# Designing a minibinder for a Streptomyces DUF2267 domain-containing protein

Target sequence: MTTPTTLTTVPAQPAAARPEPPAPACARTTEHRTWEQLIDAVRESGQYATAKEAERVTRIVLSALGGHVTGEERVALARSLPERAARLVAAQIPVTSPLTAAEFVDYVAARIEGAPPATARWDVSSVLGVLPQVTGDDVVDRVLAALPSGYALLFGRPELMPAA

Starting binder: SEEEEEYLFSALMEIYKEFFKKRRQGRLNAEEVLEDLNELKDLAEKAGFYEAYEYAKKAIEDHEAKGLDADKVLDDFEKLFRMLE

Here is the predicted structure of the unmutated complex.
């Protein structure tokens, strides 16, 4: 009595027939996993003429954000970002009293030569508004919970305070 | 209500974004900008943001009297954002 050839689990199988396990839930829906992909997303979001301009704005905004994130949300943010972006955030010494959203816009405006606050708000929102796609909403929620209420609008959320 | 607030915030962000894009592209239309500011004014009143309502009302009157000034409209948006924060 011959072993049925239908036990093809041996020939050529083996692993090719099994489905890939799903990605962990905490990693799902992340985008822009490289620095270049992040910059491209920011360039599109802010409609910057060049990748160099988008990169400059991204560096200024992420460095500013890095000064305002502490605790576990800082680690979660850095782990969820492309390496170069994570280094910008991690290189900052966090303040103990974060700026209000308006003060944050003013801070960025001062670092983008000649930019009035209304123009700087576009730049801030163009970078921060991309972050949910990169880190996932859970990480952004944790960051927003540690920041003053007005930051949610800068991240593109139509609310003043995140849930819980 | 919170639903009315979310409408106001969403409209402010969307109208601001479209204004900024059109300004950069040289495609601003004064009637369209005034219509958008009027929508924000009405939404602010409905959501109970009366300081933002009064500001938008005065800004619209000034623009109608003096003609639309795109740089001033940018300042108007910034004021509105800060009133909601």
């Amino acid at each position: 009595m011959t072993t049925p050839t239908t036990l093809t689990t041996v020939p050529a199988q083996p692993a090719a027939a099994r489905p890939e396990p799903p990605a962990p839930a905490c990693a799902r829906t992340t985008e822009h996993r490289t620095w270049e992909q992040l910059i491209d997303a920011v360039r599109e979001s802010g409609q910057y003429a060049t990748a160099k301009e988008a990169e400059r704005v991204t560096r200024i905004v992420l460095s500013a954000l890095g000064g305002h994130v502490t605790g576990e949300e800082r680690v979660a943010l850095a782990r969820s970002l492309p390496e170069r972006a994570a280094r910008l955030v991690a290189a900052q010494i966090p303040v103990t009293s974060p700026l209000t959203a308006a003060e944050f816009v003013d801070y960025v405006a001062a670092r983008i030569e000649g930019a009035p606050p209304a123009t700087a708000r576009w730049d801030v929102s163009s970078v921060l508004g991309v972050l949910p796609q990169v880190t996932g909403d859970d990480v952004v929620d944790r960051v927003l919970a540690a920041l003053p209420s007005g930051y949610a609008l800068l991240f593109g959320r139509p609310e003043l305070m995140p849930a819980a | 209500s919170e639903e009315e607030e979310e409408y106001l915030f969403s409209a402010l962000m969307e109208i601001y974004k479209e204004f900024f894009k059109k300004r950069r592209q040289g495609r601003l239309n004064a009637e369209e900008v005034l219509e958008d500011l009027n929508e924000l004014k009405d939404l602010a009143e409905k959501a109970g943001f009366y300081e933002a309502y009064e500001y938008a009302k005065k800004a619209i009157e000034d623009h109608e009297a003096k003609g639309l000034d795109a740089d001033k409209v940018l300042d108007d948006f910034e004021k509105l954002f800060r009133m909601l924060e």

Every structure and binding outcome described here was computed, not measured.

## Helix 1 and the binder's C-terminus

Round 1 combined L84W and E85L. Binder Leu84 only grazed target Leu160, while Glu85 formed a salt bridge with target Arg121 and lay against Gly150. Under these mutations, predicted affinity fell sharply, and the starting design remained the running best. No reliable binding pose emerged. Leucine cannot pair with arginine as glutamate does, though the bulky tryptophan may also have been responsible.

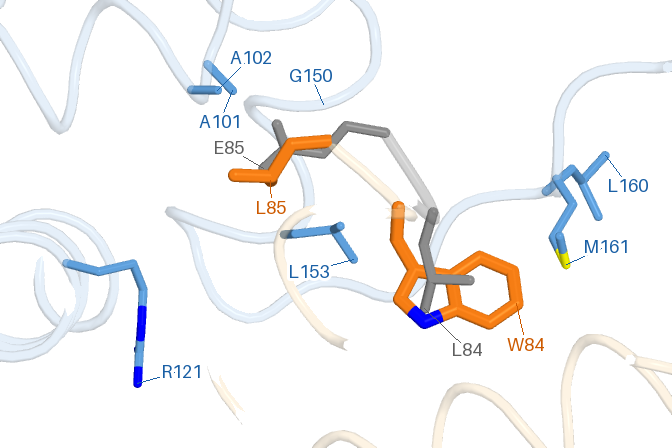
E85L and L84W near target Arg121, Gly150 and Leu160, with old side chains in gray, new ones in orange and target residues in blue. Only one of the repeated predictions is pictured each time, with dashes for its possible hydrogen bonds; the text counts only contacts that most of the models share.

Round 2 made M13L and F20W in helix 1. Binder Met13 rested on target Leu153, Gly156 and Pro158, and Phe20 on target Thr119 and Trp122. The variant was predicted to bind more tightly and became the running best, so both mutations were carried forward. Leu13 kept methionine's partners and added target Arg157, while Trp20 met the same residues as phenylalanine. Binder Arg24 gained contact with target Tyr48 and Gln25 a hydrogen bond to Gln47, although a few contacts elsewhere disappeared. A less flexible leucine and a broader aromatic ring may each have improved the fit, but their effects were not separated.

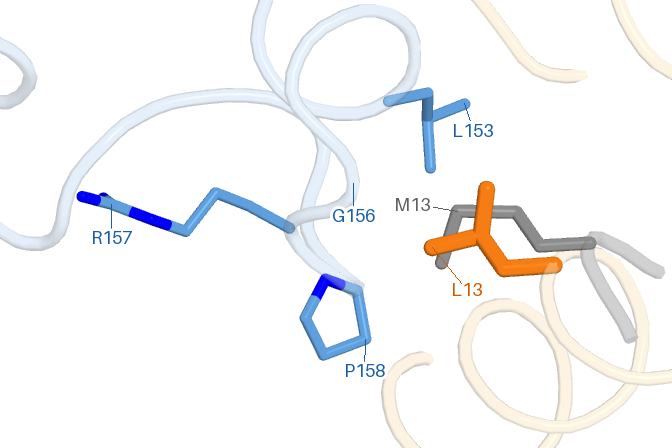
M13L beside target Leu153, Gly156, Arg157 and Pro158.

## Around target Arg121 and Trp122

Round 3 paired K17V with E78F. Binder Lys17 lay against target Trp122, and Glu78, in helix 4, touched target Ala118 and formed a salt bridge with Arg121. The pair badly hurt predicted binding and was dropped. The complex had no dependable pose. Phenylalanine removed a charge partner for the arginine, a plausible cause, and the shorter valine may have fallen short of the tryptophan.

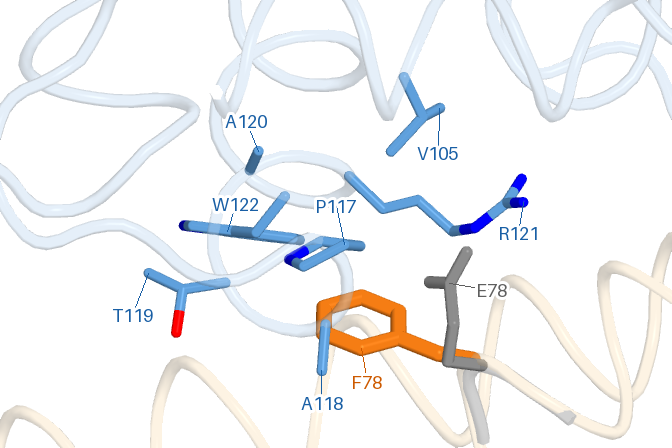
E78F, laid onto the earlier design's pose, near target Ala118, Arg121 and Trp122.

Round 4 tried E6K and E78I. Binder Glu6 touched target Pro158, and Glu78 bridged to target Arg121. In the prediction, these mutations appeared to impair binding severely, and neither was kept. Again the pose was uncertain. As in round 3, a nonpolar side chain had replaced the acid facing Arg121, which suggested a shared cause.

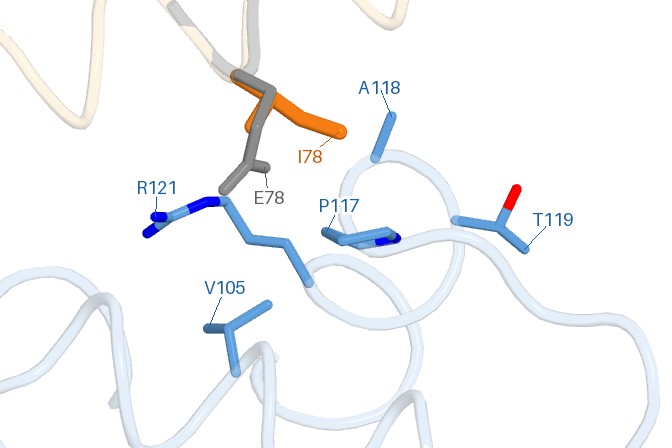
E78I, laid onto the earlier design's pose, near target Pro117, Ala118 and Arg121.

Round 5 introduced E78K and E85R. Both binder glutamates paired with target Arg121, and Glu85 also hydrogen-bonded to the backbone of target Ala102. With both charges reversed, modelled affinity dropped steeply, and the variant was discarded. No trustworthy pose was found, probably because two attractions to the arginine had become repulsions.

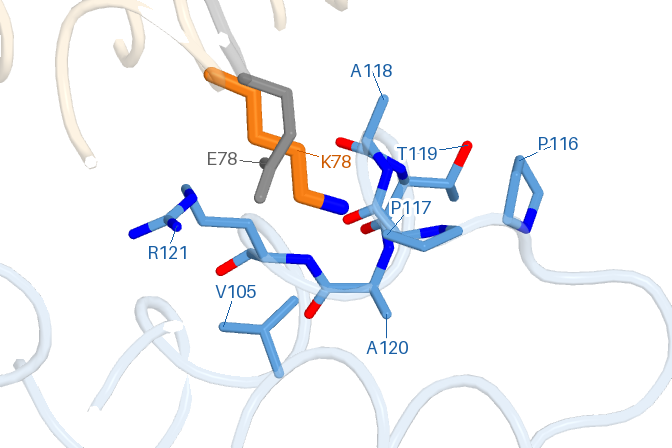
E78K, laid onto the earlier design's pose, near target Pro117, Ala118 and Arg121.

## The contacts of helices 1 and 4

Round 6 combined the reversion L13M with R24V. Binder Leu13 sat on target Leu153 and Gly156 through Pro158. Arg24 hydrogen-bonded to the backbone of target Gly46 and Gln47 and lay against Gln47 and Tyr48. The variant was predicted to be far looser than the running best and was set aside. Met13 kept all of leucine's partners, but Val24 hardly reached Gln47. Valine was probably too short for this target loop, though undoing M13L may have contributed.

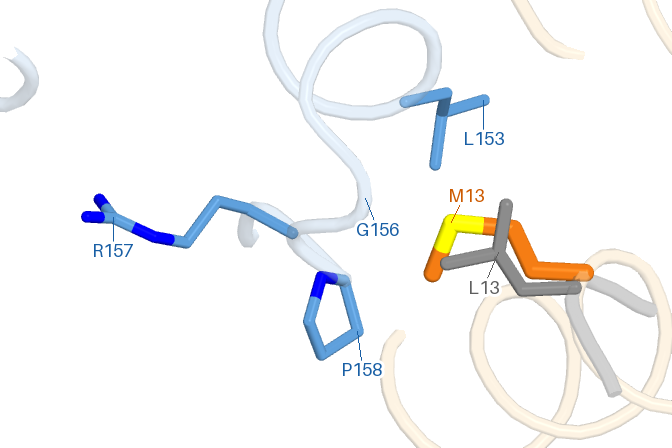
L13M beside target Leu153, Gly156, Arg157 and Pro158.

Round 7 made R27K, A59V and E78D. Binder Arg27 and Ala59 had no steady contact with the target, whereas Glu78 met target Ala118 and Arg121. The trio left predicted binding about the same and was not adopted. Lys27 and Val59 also stayed clear of the target, and Asp78 preserved the salt bridge. Binder Phe81 gained target Leu153, while a few contacts elsewhere lapsed. Position 78 seemed to need the negative charge more than glutamate's length.

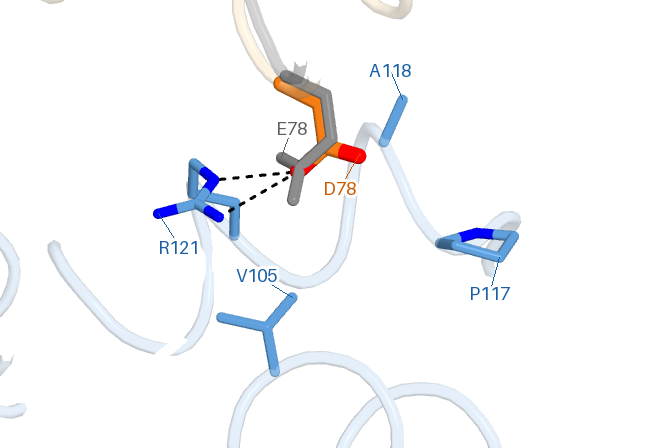
E78D near target Val105, Pro117, Ala118 and Arg121.

Round 8 paired Y16F with E78D. Binder Tyr16 lay against target Arg121 and Trp122 and hydrogen-bonded to the Trp122 backbone, and Glu78 paired with Arg121. The mutations appeared to have little effect on computed binding, so the running best stood. Phe16 lost the hydrogen bond but kept both neighbours, and Asp78 held the salt bridge and touched target Pro117. The ring at position 16 apparently mattered more than its hydroxyl.

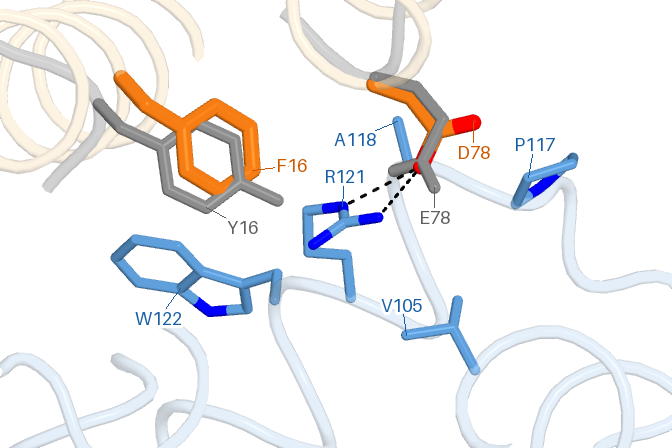
E78D and Y16F near target Pro117, Ala118, Arg121 and Trp122.

Round 9 brought together S10W, E78L and F81Q. Binder Ser10 just brushed target Pro158, while Glu78 and Phe81 both engaged target Arg121. Under this set, predicted affinity went down heavily, and nothing was retained. The prediction settled on no clear pose. Arg121 had lost both an acid and an aromatic neighbour, a likely cause, although crowding by Trp10 could not be excluded.

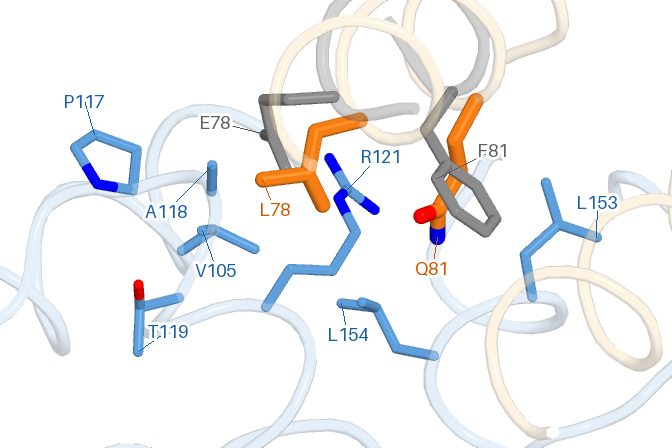
E78L and F81Q, laid onto the earlier design's pose, near target Ala118, Arg121 and Leu153.

Round 10 tested S10V, L13N and R82Y. Binder Ser10 skimmed target Pro158, and Leu13 covered the patch around target Leu153 and Pro158. Arg82 touched target Ala102 and formed a salt bridge with Asp106, but sat near the like-charged Arg121. The variant was expected to bind much more loosely and was rejected. The pose shifted. Val10 met Pro158, and Tyr82 touched Ala102 and Glu103 and hydrogen-bonded to Asp106. Asn13, however, retained only Leu153, and binder Phe9 lost target Pro158 and Glu159. Polar asparagine probably suited this largely nonpolar patch poorly, and the lost salt bridge may have added to the cost.

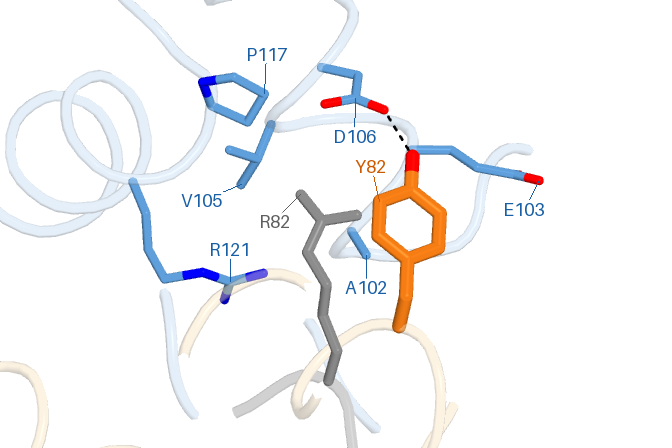
R82Y near target Ala102, Glu103, Asp106 and Arg121.

Round 11 combined E6K and F81Y. Binder Glu6 touched target Pro158, and Phe81 lay against target Arg121. The pair scarcely changed predicted binding and was not carried forward. Lys6 still met Pro158, and Tyr81 kept Arg121 while adding target Leu153, so either ring seemed acceptable. That E6K was tolerated here pointed to E78I as the main problem in round 4.

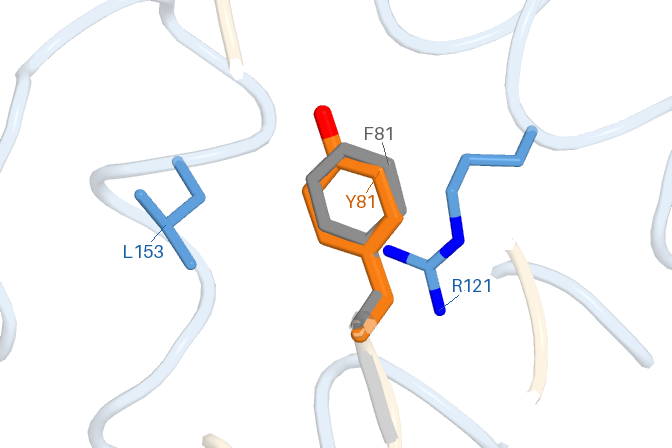
F81Y beside target Arg121 and Leu153.

Round 12 made Y16I and R24Y. Binder Tyr16 rested on target Arg121 and Trp122, and Arg24 held the target's Gly46–Tyr48 loop. These mutations appeared to weaken modelled binding greatly and were dropped. No credible pose remained. Isoleucine lacks a flat ring, and tyrosine lacks arginine's flexibility and charge, so either could have been the cause.

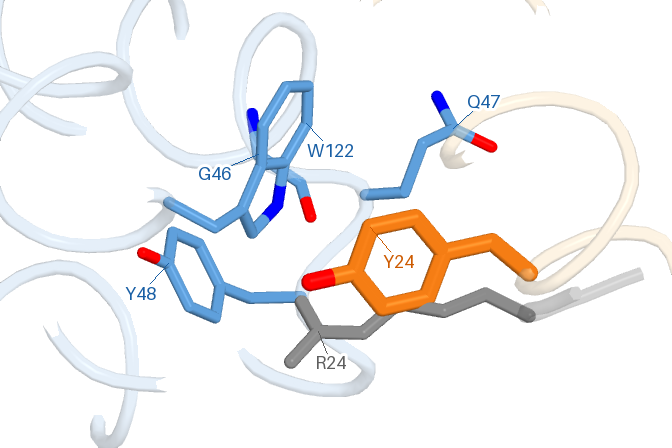
R24Y, laid onto the earlier design's pose, near target Gly46, Gln47, Tyr48 and Trp122.

Round 13 introduced Y16H, L74A and E78D. Binder Tyr16 contacted target Arg121 and Trp122, Leu74 grazed target Ala118, and Glu78 bridged to Arg121. Under these mutations, predicted affinity went up, and the variant became the running best with all three retained. His16 kept both neighbours without the backbone hydrogen bond, and Ala74 remained at the fringe. Asp78 kept the salt bridge and added target Pro117, while binder Phe81 reached target Leu153. Smaller side chains may have let the helices settle better, but similar contacts had brought no gain in rounds 7 and 8, so they did not fully explain the result.

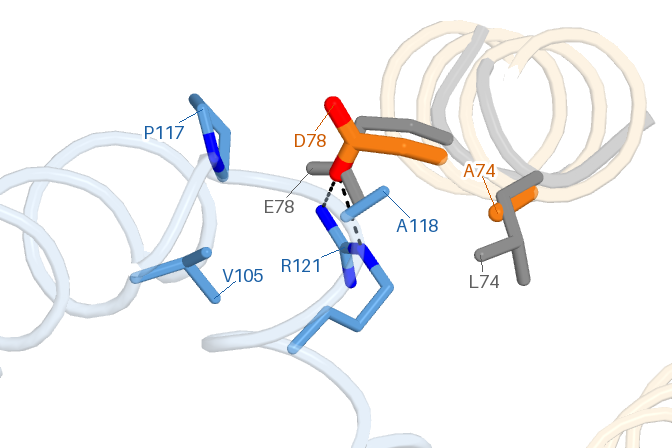
E78D and L74A near target Val105, Pro117, Ala118 and Arg121.

## Along helix 1, from target Gln47 to Pro158

Round 14 paired Q25R with E54R. Binder Gln25 hydrogen-bonded to target Gln47, and Glu54, in helix 3, made no lasting target contact. The variant was predicted to be roughly indistinguishable from the running best, which stayed in place. Arg25 made a hydrogen bond to the same residue and Arg54 stayed off the interface, which probably explained the similarity.

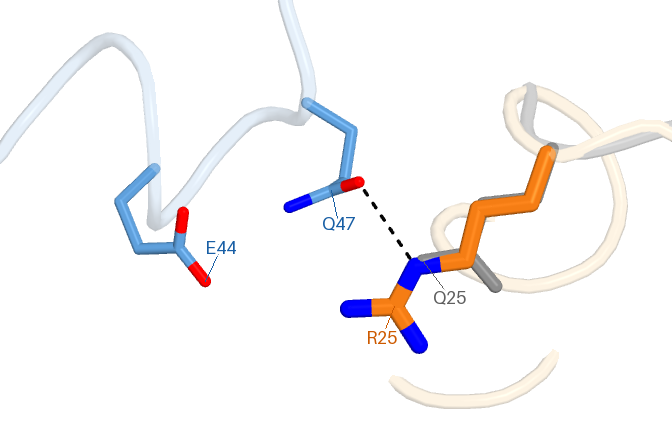
Q25R near target Glu44 and Gln47.

Round 15 tried H16F and K17Q. Binder His16 touched target Arg121 and Trp122, and Lys17 lay along Trp122. The pair made little difference to computed binding and was not kept. Both replacements preserved those contacts, and binder Lys21 also reached Trp122. This suggested that position 16 needed a ring rather than histidine specifically, and that position 17 did not need a charge.

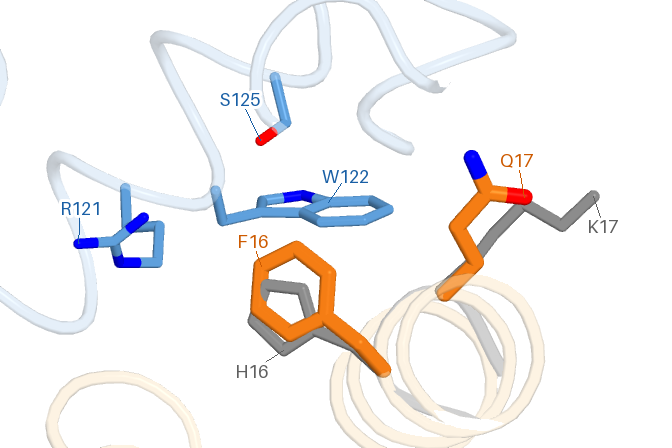
H16F and K17Q beside target Arg121, Trp122 and Ser125.

Round 16 made F9L, L13F and R24K. Binder Phe9 covered target Leu153 and Pro158 through Leu160, with Leu13 on the adjoining patch. Arg24 hydrogen-bonded to the backbone of target Gly46 and touched Gln47 and Tyr48. The mutations appeared to have no appreciable effect on predicted binding, and the running best was unchanged. Leu9 met target Leu153 and Met161, Phe13 met Gly156 and Pro158, and Lys24 kept only Gln47. Binder His16 lost target Trp122, but Glu2 and Glu5 reached target Ala163 and Ala164, perhaps offsetting the losses. The nonpolar patch seemed to accept exchanged hydrophobic residues, and a long, basic side chain at position 24 seemed adequate without the hydrogen bond.

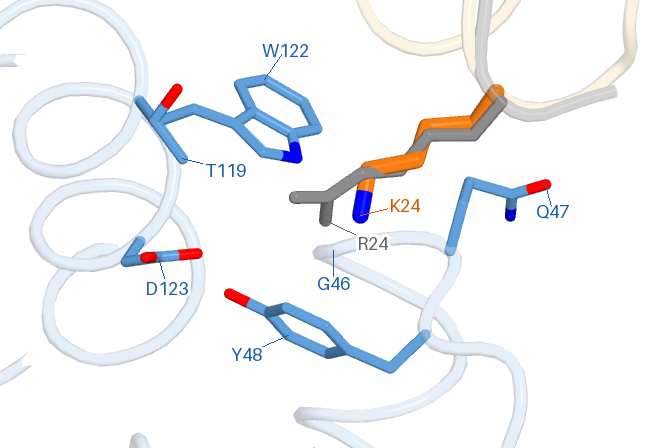
R24K near target Gly46, Gln47 and Tyr48.

Round 17 combined E6F and Q25R. Binder Glu6 now only brushed target Pro158, and Gln25 hydrogen-bonded to target Gln47. Under these mutations, predicted affinity held about steady, and neither was adopted. Phe6 settled against Pro158 and Arg25 kept the hydrogen bond. The added contact was probably too peripheral to matter.

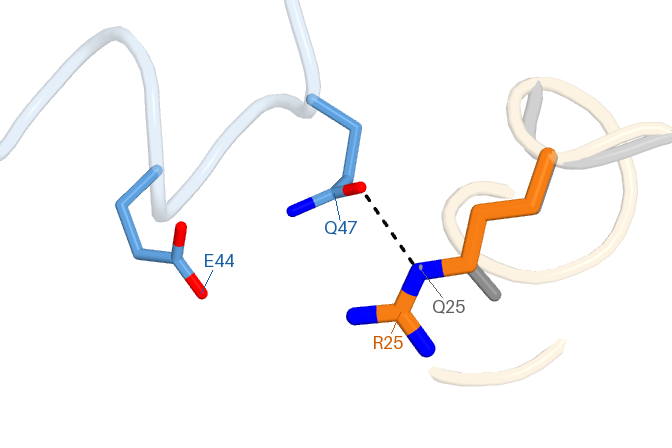
Q25R beside target Glu44 and Gln47.

## What the target wants from a binder

The best design overall came from round 13 and carried M13L, Y16H, F20W, L74A and E78D. It was predicted to bind far better than the starting design, with a confidently modelled interface.

Final binder: SEEEEEYLFSALLEIHKEFWKKRRQGRLNAEEVLEDLNELKDLAEKAGFYEAYEYAKKAIEDHEAKGLDADKVADDFDKLFRMLE

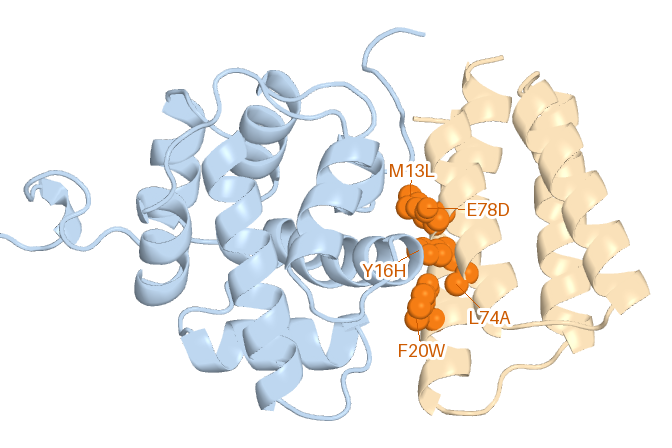
The whole final complex, with the target in pale blue, the binder in pale orange and side chains that differ from the start as orange spheres.

The predictions favored acids facing target Arg121, most clearly at binder position 78, where aspartate or glutamate served. Every variant with a nonpolar or basic residue there, or at position 85, fared far worse, although each also carried another mutation. An aromatic residue at 81 lay against the same arginine, and binder Arg82 paired with target Asp106.

Along binder helix 1, the predictions favored hydrophobic residues at 9 and 13 against target Leu153 and Pro158, and flat rings against target Trp122: histidine, phenylalanine or tyrosine at 16, and tryptophan at 20 in the best design. Arginine or lysine suited position 24 beside the target's Gly46–Tyr48 loop, with a hydrogen-bonding residue at 25. Binder positions 6, 27, 54 and 59 tolerated the substitutions tried. The modelled results argued against removing the acids, placing asparagine at 13, losing the ring at 16 or 81, and putting valine or tyrosine at 24.